# Substitutions in a Minibinder Against Glia Maturation Factor

The target was glia maturation factor from jawed vertebrates (Gnathostomata).

Target sequence: IESLVVCDVDEDLVKKLKEFRFRKETNNAAIVMKIDKDKQLVILDEEHEDISPDDLKDELPERQPRYPLNEQPYQHDDGRVSYPLCFIFSSPVGCRPEQQMMYAGSKNKLVQTVQLTKVFEIRNTEDLTEEWLREKLGFFR

Starting binder sequence: SREEFERYIKIFYEIYRNIIREIEEGGERAEEDRRELRELIEYAVKFLRERGYDITEEELLEELRRQ

Structure prediction before any mutation:
């Protein structure tokens, strides 16, 4: 049981992620995902409609890993607006090694399942801010 | 298998490098980071031995530093 480091993605979560990816709303939104150790599955933890990145960080546990997926409007220099999906691996200092192993090992399968391209990591939930995301997104231009 | 071992080492390395980076940045959490590093190494040795990989803490640290 403790030997499994790559968890499958719950089928209901896959459906939810597809709906989230193709949402038509133009506000900030987020889905937070977690691993259910007993089921050895990546499952939905929380959904947040109309939440800023700065508020989202307060919803993350300080001592447990999570996978927030954030969508926010991004205005380009030419006036275009896009809605990038940002996958964030939150692995705060103080997490148990078993949890860290499961989340680190399962990250790529989850990212590939949803075909996400903007993948970031934080080691302190306070690092999740709108400014930080804008900086990271600026590198992709 | 060797492929399996290398897969585990890469996962442990991903965690290890993040802890080391914070220790090197010299934050307020240096003591907590060092404790987390010890816990990771102890867990990783146990994890690998349970799967038949005979490895010491020194050997694991060498593998991680070579990544």
């Amino acid at each position: 049981i403790e030997s499994l480091v790559v968890c499958d993605v719950d089928e209901d979560l896959v459906k939810k992620l597809k709906e989230f990816r193709f949402r038509k709303e133009t506000n900030n939104a987020a889905i937070v995902m977690k691993i259910d150790k007993d089921k050895q599955l990546v499952i939905l933890d929380e959904e947040h409609e109309d939440i800023s990145p700065d508020d989202l960080k307060d919803e993350l546990p300080e001592r447990q890993p999570r996978y927030p997926l954030n969508e926010q409007p991004y205005q380009h220099d030419d006036g275009r607006v896009s809605y990038p999906l940002c996958f964030i691996f939150s692995s705060p200092v103080g997490c148990r090694p078993e949890q860290q192993m499961m989340y680190a090992g399962s990250k790529n399968k989850l990212v590939q399942t949803v075909q996400l391209t903007k993948v970031f990591e934080i080691r302190n939930t306070e690092d999740l801010t709108e400014e930080w995301l804008r900086e990271k997104l600026g590198f992709f231009r | 298998s060797r492929e399996e071992f290398e897969r585990y080492i890469k996962i442990f390395y991903e965690i290890y490098r993040n802890i080391i980076r914070e220790i090197e940045e010299g934050g307020e959490r240096a003591e907590e980071d060092r404790r987390e590093l010890r816990e990771l190494i102890e867990y990783a040795v146990k994890f690998l031995r349970e799967r038949g990989y005979d490895i010491t803490e020194e050997e694991l640290l060498e593998e991680l530093r070579r990544q």

All complexes were computed models, and all binding outcomes were predicted from them rather than measured.

## 1. Arg29→Leu and Asp33→Ile

In the starting binder, loop residue Arg29 grazed target Val93 and Asn124, while Asp33 in helix 2 just reached Val93. With both made hydrophobic, the design ranked about level with the start, which remained the incumbent.

Ile33 packed against target Val93, but Leu29 had no lasting contact, and binder Glu36 lost its hydrogen bond to the backbone of target Gly94. Gains and losses may have cancelled.

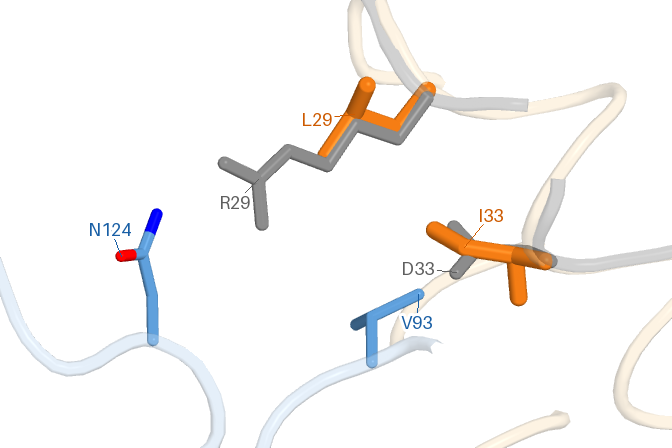
Asp33→Ile and Arg29→Leu, with old side chains in gray, new ones in orange, and target Val93 and Asn124 in blue. Only one of the repeated predictions is pictured each time, with dashes for its possible hydrogen bonds; the text follows the consensus of the predictions, so the two can differ.

## 2. Glu22→Arg and Tyr43→Phe

Glu22 in helix 1 lay against target Arg123, and Tyr43 in helix 2 covered target Pro97, Glu98 and Met101. Reversing the first residue's charge and removing the second's hydroxyl was predicted to weaken binding, so neither substitution was kept.

The binder could not be placed reliably. Repulsion between Arg22 and target Arg123 was a plausible cause, although the pairing prevented a firm assignment.

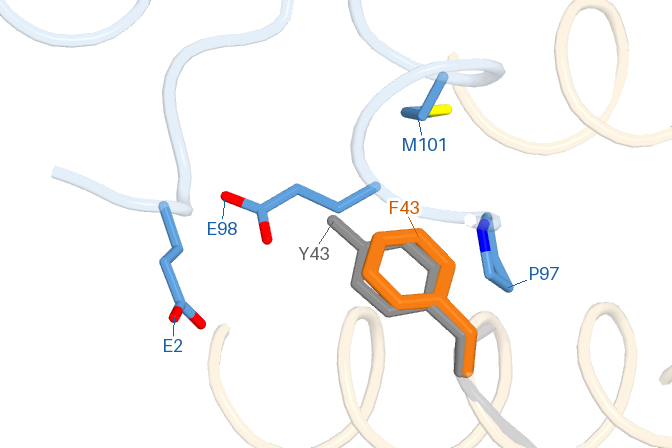
Tyr43→Phe, superimposed on the earlier pose, with target Pro97, Glu98 and Met101.

## 3. Arg29→Thr and Asp33→Met

Binder Arg29 and Asp33, both at the fringe of target Val93, were next replaced by a small polar residue and a flexible nonpolar one. The pair was predicted to be neutral, and the incumbent stood.

Met33 settled against target Val93, whereas Thr29 found no steady partner. As with isoleucine, adding this nonpolar contact was apparently not enough.

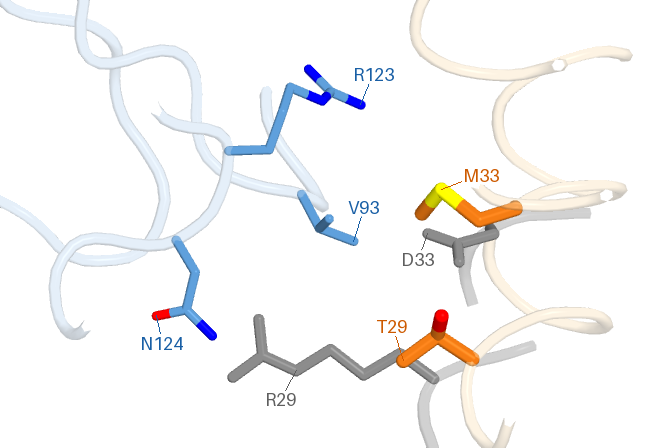
Asp33→Met and Arg29→Thr beside target Val93, Arg123 and Asn124.

## 4. Asp33→Val

Here Asp33, in marginal contact with target Val93, was replaced alone. The design ranked far better and became the incumbent.

Val33 packed against target Val93, although binder Glu36 lost its hydrogen bond to the backbone of target Gly94. A compact hydrophobic group probably suited this nonpolar neighbor better than a carboxylate, which is costly to strip of water. Contacts alone did not explain the advantage over isoleucine and methionine. Size may have mattered, but those designs had also lacked Arg29.

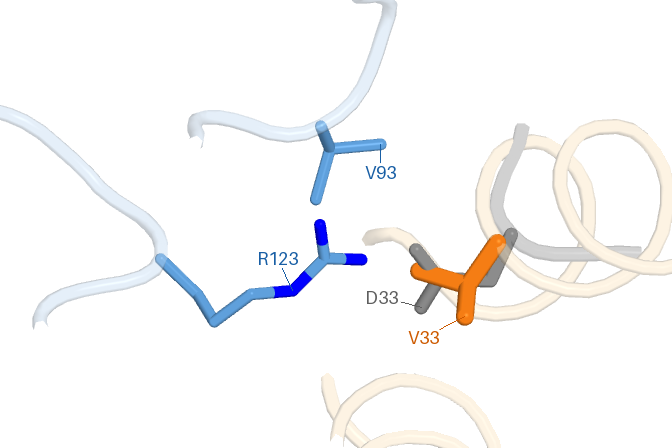
Asp33→Val with target Val93 and Arg123.

## 5. Ile20→Val and Tyr43→Phe

Ile20 in helix 1 had no persistent contact with the target, while Tyr43 rested on target Pro97, Glu98 and Met101. Trimming both left the ranking essentially unchanged, and the design was set aside.

Val20 remained out of contact, Phe43 kept the tyrosine's partners, and binder Tyr8 and Ile15 gained packing against target Met101. The hydroxyl at position 43 thus seemed dispensable, which cast further suspicion on Arg22 in design 2.

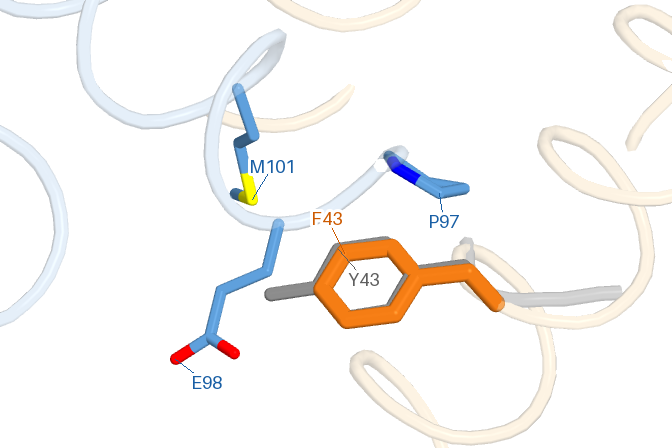
Tyr43→Phe with target Pro97, Glu98 and Met101.

## 6. Tyr8→Ala and Leu40→Arg

Tyr8 in helix 1 leaned on target Val5, and Leu40 in helix 2 brushed target Pro97. The calculation strongly disfavored their joint replacement, and the incumbent was retained.

Ala8 only grazed target Leu4. Arg40 packed against target Pro97 and hydrogen-bonded to target Gln100 and the Cys95 backbone. However, binder Ile11, Val33 and Glu36 lost their respective contacts with target Ala104, Val93 and Gln100. The new hydrogen bonds apparently could not repay the loss of an aromatic ring and established interactions.

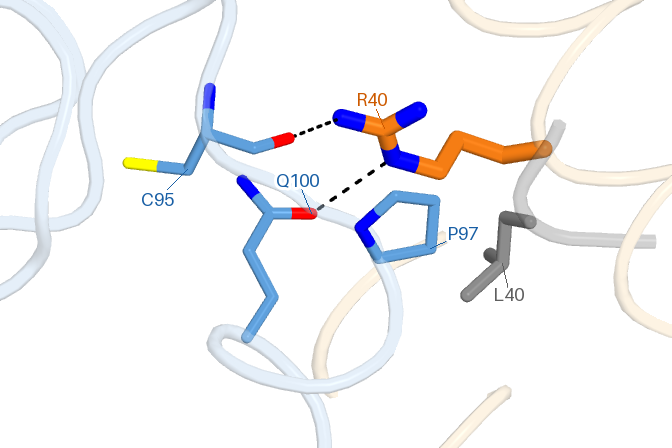
Leu40→Arg among target Cys95, Pro97 and Gln100.

## 7. Glu4→Ile and Val33→Ala

Glu4 in helix 1 had no regular partner on the target, whereas Val33 sat against target Val93. Together, these substitutions were predicted to destabilize the complex greatly, and the design was discarded.

Ile4 made no steady contact either, and Ala33 scarcely reached target Val93. The shorter side chain at position 33 was the likelier cause, given the value of valine in design 4.

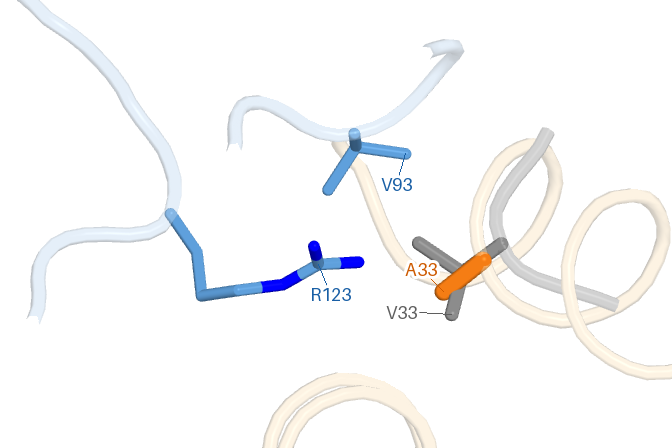
Val33→Ala with target Val93 and Arg123.

## 8. Ile11→Ser and Tyr43→Phe

Ile11 in helix 1 fitted against target Met101, Ala104 and Gly105, and Tyr43 met target Pro97, Glu98 and Met101. The doubly substituted design ranked far worse than the incumbent and was dropped.

No dependable binding geometry emerged. Because Phe43 had been tolerated in design 5, Ser11 was the main suspect: a small polar side chain would cover this nonpolar stretch of target helix poorly.

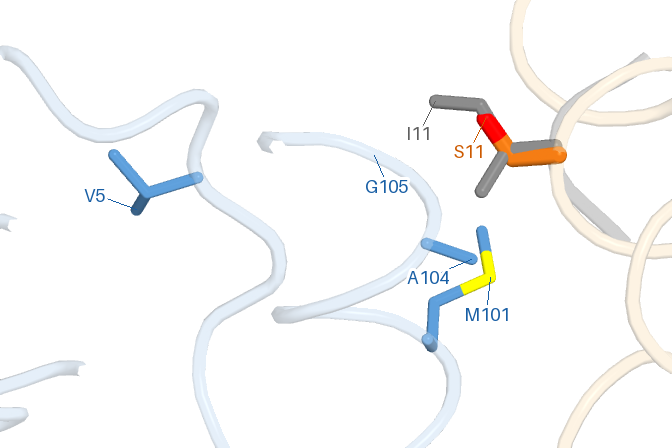
Ile11→Ser with target Val5, Met101, Ala104 and Gly105.

## 9. Glu36→Tyr and Tyr43→Arg

Glu36 in helix 2 touched target Val93, hydrogen-bonded to target Gln100 and formed a salt bridge with target Arg123. Tyr43 lay over target Pro97, Glu98 and Met101. Replacing both was predicted to be highly deleterious, so the incumbent stayed.

The modeled placement was too uncertain to interpret. Tyrosine could not reproduce the salt bridge, and arginine put a charge in place of an aromatic ring, so either could have been responsible.

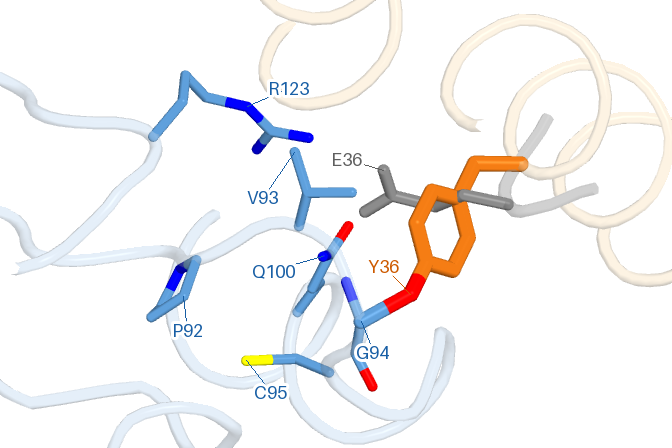
Glu36→Tyr with target Val93, Gly94, Gln100 and Arg123.

## 10. Arg29→Tyr and Glu32→Asp

In the incumbent, Arg29 and the helix 2 residue Glu32 both packed against target Val93. Glu32 also formed a salt bridge with target Arg63, whose positive charge lay near that of Arg29. The new design ranked worse and was not adopted.

Tyr29 held no steady contact, while Asp32 lost the salt bridge and only skimmed target Val93. Aspartate preserves charge but is one methylene shorter, suggesting that reach mattered here.

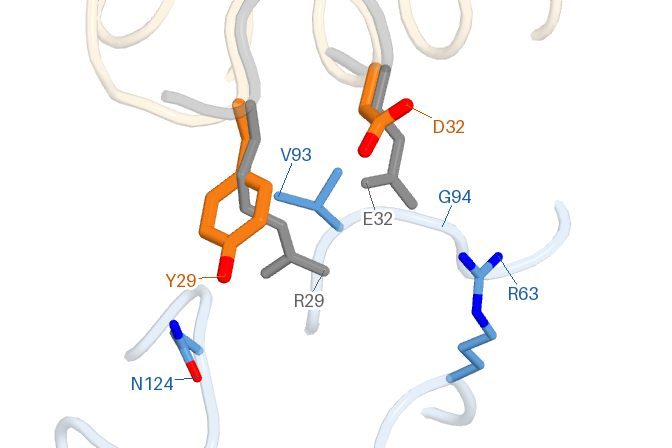
Arg29→Tyr and Glu32→Asp near target Arg63 and Val93.

## 11. Arg29→Glu and Tyr43→Lys

Arg29, against target Val93 and near target Arg63, had its charge reversed. Tyr43, on target Pro97, Glu98 and Met101, became lysine. Much weaker binding was predicted, and both substitutions were rejected.

Each new charge might have complemented a nearby target residue, yet no reliable complex resulted. Other replacements of Arg29 had appeared in neutral designs, making loss of the ring at position 43 the more probable cause.

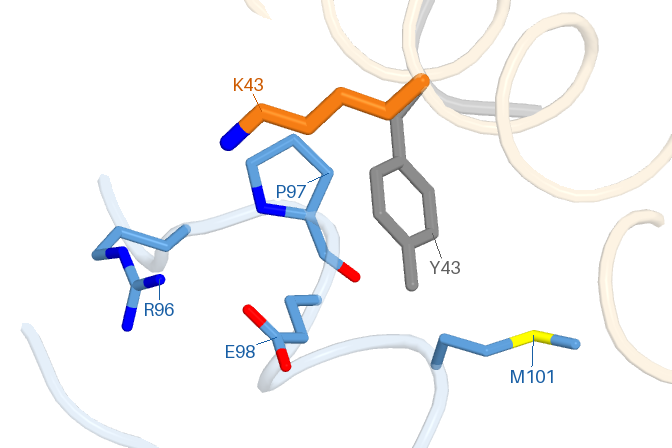
Tyr43→Lys, overlaid on the earlier pose, with target Pro97, Glu98 and Met101.

## 12. Glu4→Ile and Glu22→Asp

Glu4 lacked a steady target contact, and Glu22 formed a salt bridge with target Arg123 in the incumbent. This pair of substitutions was favored by the calculation, and both joined Val33 in a new incumbent.

Asp22 kept the salt bridge and also packed against target Arg123, while Ile4 stayed out of contact. Binder Arg7 gained a salt bridge to target Glu2, and binder Tyr8 left target Val5 to join binder Ile15 on target Met101. The shorter acid may have fitted better, though neither substitution was isolated. The tolerance of Ile4 further implicated Ala33 in design 7.

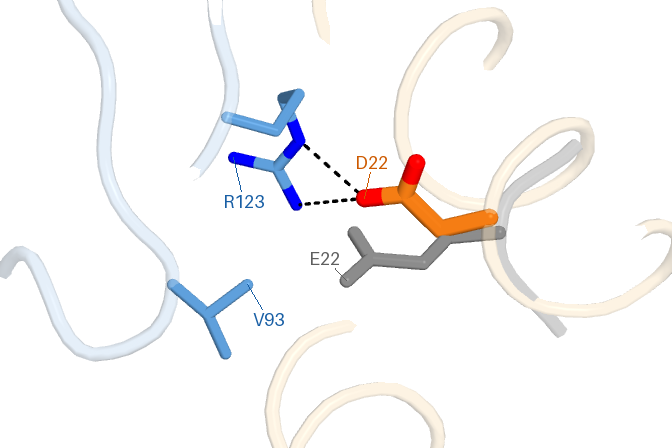
Glu22→Asp with target Val93 and Arg123.

## 13. Ile11→Val and Tyr43→Glu

Ile11 contacted target Met101, Ala104 and Gly105, and Tyr43 contacted target Pro97, Glu98 and Met101. Shortening the first and making the second acidic was predicted to destabilize the complex severely. Neither change was carried forward.

Val11 reached target Leu4 but no longer touched Met101. Glu43 kept the tyrosine's neighbors but brought a negative charge close to target Glu98. Poorer coverage of the methionine and charge repulsion could both have contributed.

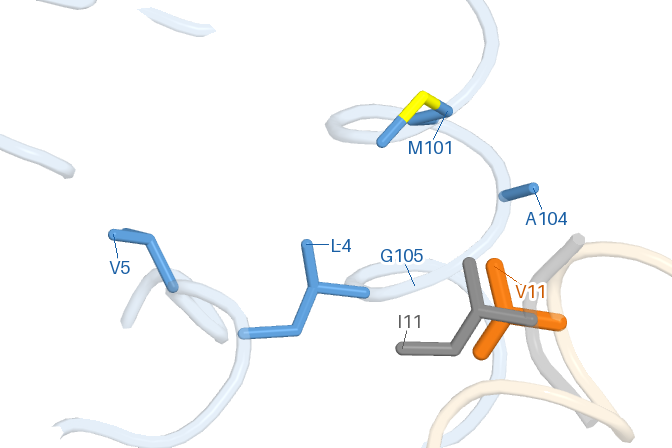
Ile11→Val with target Leu4, Met101, Ala104 and Gly105.

## 14. Phe12→Arg and Arg29→Lys

Phe12 in helix 1 rested against target Met101, and Arg29 against target Val93. With both replaced, the design ranked far worse, leaving the incumbent in place.

Its contacts could not be assigned with confidence. Lys29 was a conservative change, so the likelier problem was Arg12, which exchanged an aromatic partner of the target methionine for a charged group.

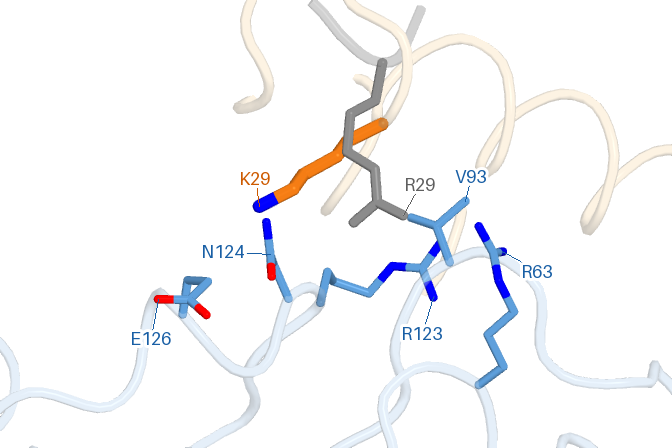
Arg29→Lys, superimposed on the earlier pose, with target Arg63, Val93 and Asn124.

## 15. Arg7→Ala and Tyr43→Phe

Arg7 in helix 1 formed a salt bridge with target Glu2, while Tyr43 still covered target Pro97, Glu98 and Met101. The two substitutions were predicted to strengthen binding, and this design became the incumbent.

Ala7 only brushed target Ile1, and Phe43 preserved the ring's contacts. Target Glu2 now formed a salt bridge with binder Arg51 and a hydrogen bond with binder Tyr8. Tyr8 also regained target Val5, though it and binder Ile15 left target Met101. Rearrangement around the target's N-terminus may have supplied the benefit, but the credit belonged to the pair.

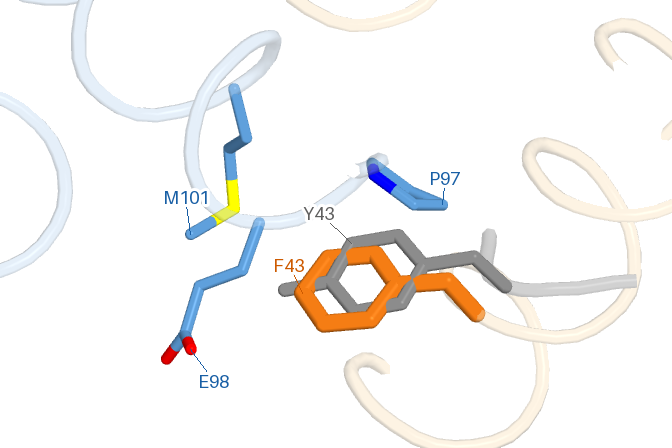
Tyr43→Phe beside target Pro97, Glu98 and Met101.

## 16. Val33→Pro and Phe43→Tyr

Val33, a partner of target Val93, became proline, and Phe43, on target Pro97, Glu98 and Met101, reverted to tyrosine. The combination was predicted to be deleterious and was not kept.

Tyr43 retained the same partners, but Pro33 and binder Arg29 both lost contact with target Val93. Binder Arg17 also approached the like charge of target Lys107. Proline, which lacks a backbone amide hydrogen, may have disturbed helix 2 and its packing.

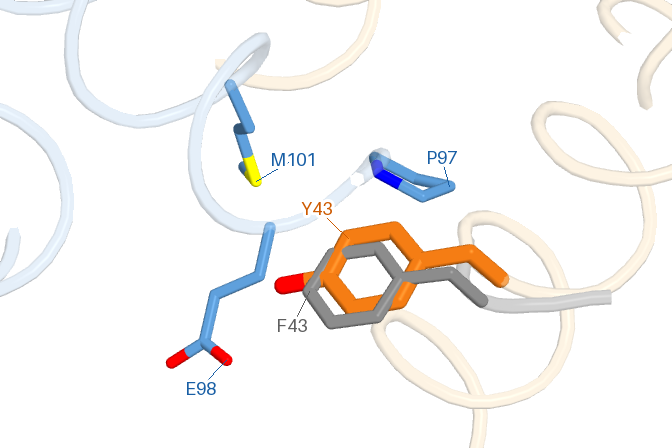
Phe43→Tyr with target Pro97, Glu98 and Met101.

## 17. Asn18→Pro and Arg29→Leu

Asn18 in helix 1 hydrogen-bonded to target Glu121 and lay against target Arg123. Arg29 touched target Val93, close to the positive charge of target Arg63. The calculation neither favored nor disfavored their replacement, so the incumbent remained.

Pro18 kept the packing but lost the hydrogen bond, and Leu29 made no lasting contact. A new salt bridge from binder Arg17 to target Glu121 may have compensated.

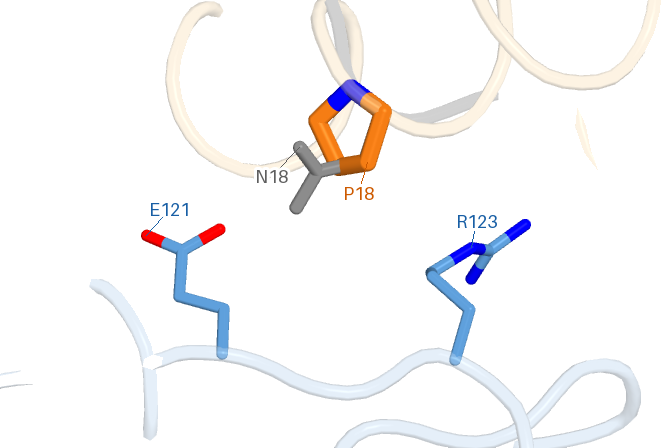
Asn18→Pro with target Glu121 and Arg123.

## 18. Arg29→Ile

Arg29, still against target Val93 and near target Arg63, was now changed alone. The substitution was predicted to be neutral and was not adopted.

Ile29 made only glancing contact with target Val93. Relief of charge repulsion may have balanced the lost packing, or the position may simply have contributed little.

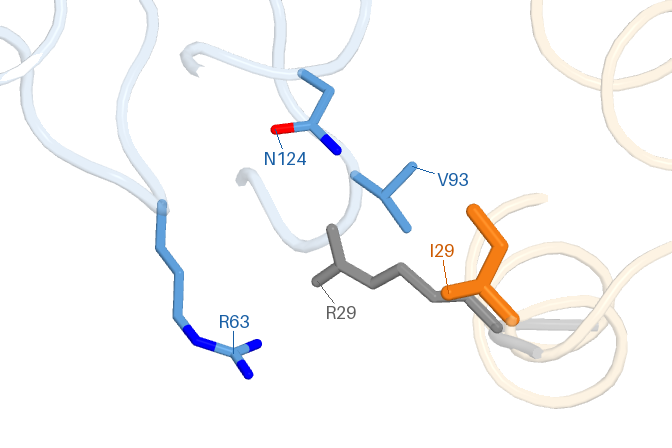
Arg29→Ile near target Arg63, Val93 and Asn124.

## 19. Phe43→Arg

Phe43 presented its ring to target Pro97, Glu98 and Met101. Arginine at this position, with no other change, ranked far worse and was rejected.

The binder adopted a different pose, in which Arg43 packed against target Ile1 and formed a salt bridge with target Glu98. An ion pair apparently could not replace the aromatic packing, consistent with every earlier design that carried a charge here.

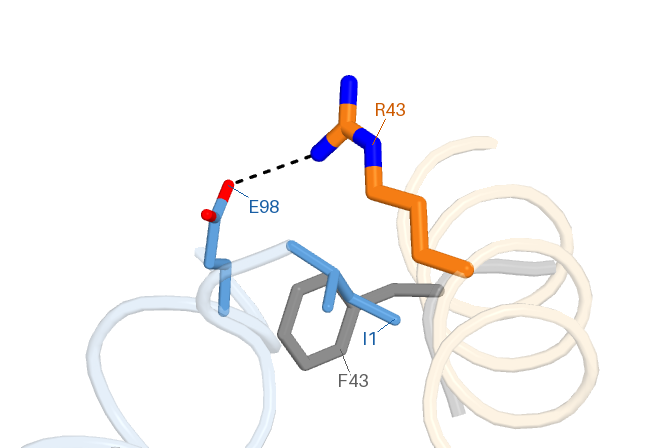
Phe43→Arg with target Ile1 and Glu98, the earlier binder superimposed on the new pose.

## The best design and the target's preferences

Design 15 was the best overall and ranked far better than the start. It carried Glu4→Ile, Arg7→Ala, Glu22→Asp, Asp33→Val and Tyr43→Phe, and its interface was predicted with confidence.

Final binder sequence: SREIFEAYIKIFYEIYRNIIRDIEEGGERAEEVRRELRELIEFAVKFLRERGYDITEEELLEELRRQ

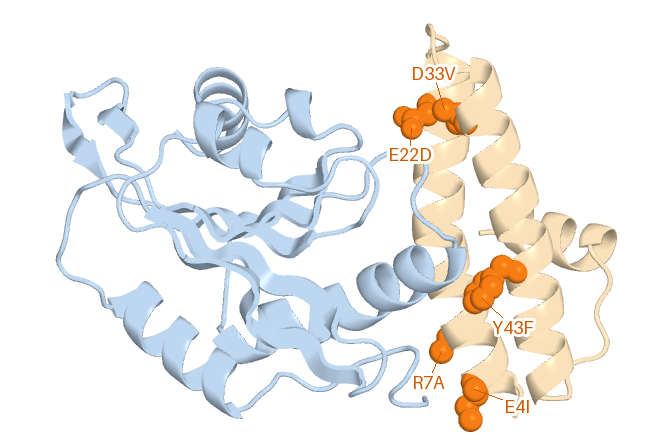
The final complex, with the target in pale blue, the binder in pale orange, and side chains that differ from the start as orange spheres.

The predictions favored a hydrophobic core around target Met101 and its helical neighbors, supplied by binder Ile11, Phe12, Ile15, Phe43 and Phe47. Position 43 appeared to need an aromatic ring, either phenylalanine or tyrosine. At a second nonpolar site, target Val93, valine at binder position 33 gave the only large gain traceable to a single substitution.

Around these sites, the favored design set acids against target arginines: binder Asp22 and Glu36 met Arg123, and binder Glu32 met Arg63. Binder Tyr8 and Arg51 engaged target Glu2. Binder positions 18 and 29 appeared more tolerant of change.

The calculations disfavored designs with a charge at binder position 12 or 43, a smaller residue at 11, or alanine or proline at 33. They also disfavored designs that removed the acid at 22 or 36, shortened it at 32, or combined Ala8 with Arg40. Most of these warnings came from paired substitutions and were therefore inferences. The clearest was to avoid trading aromatic packing at position 43 for a salt bridge.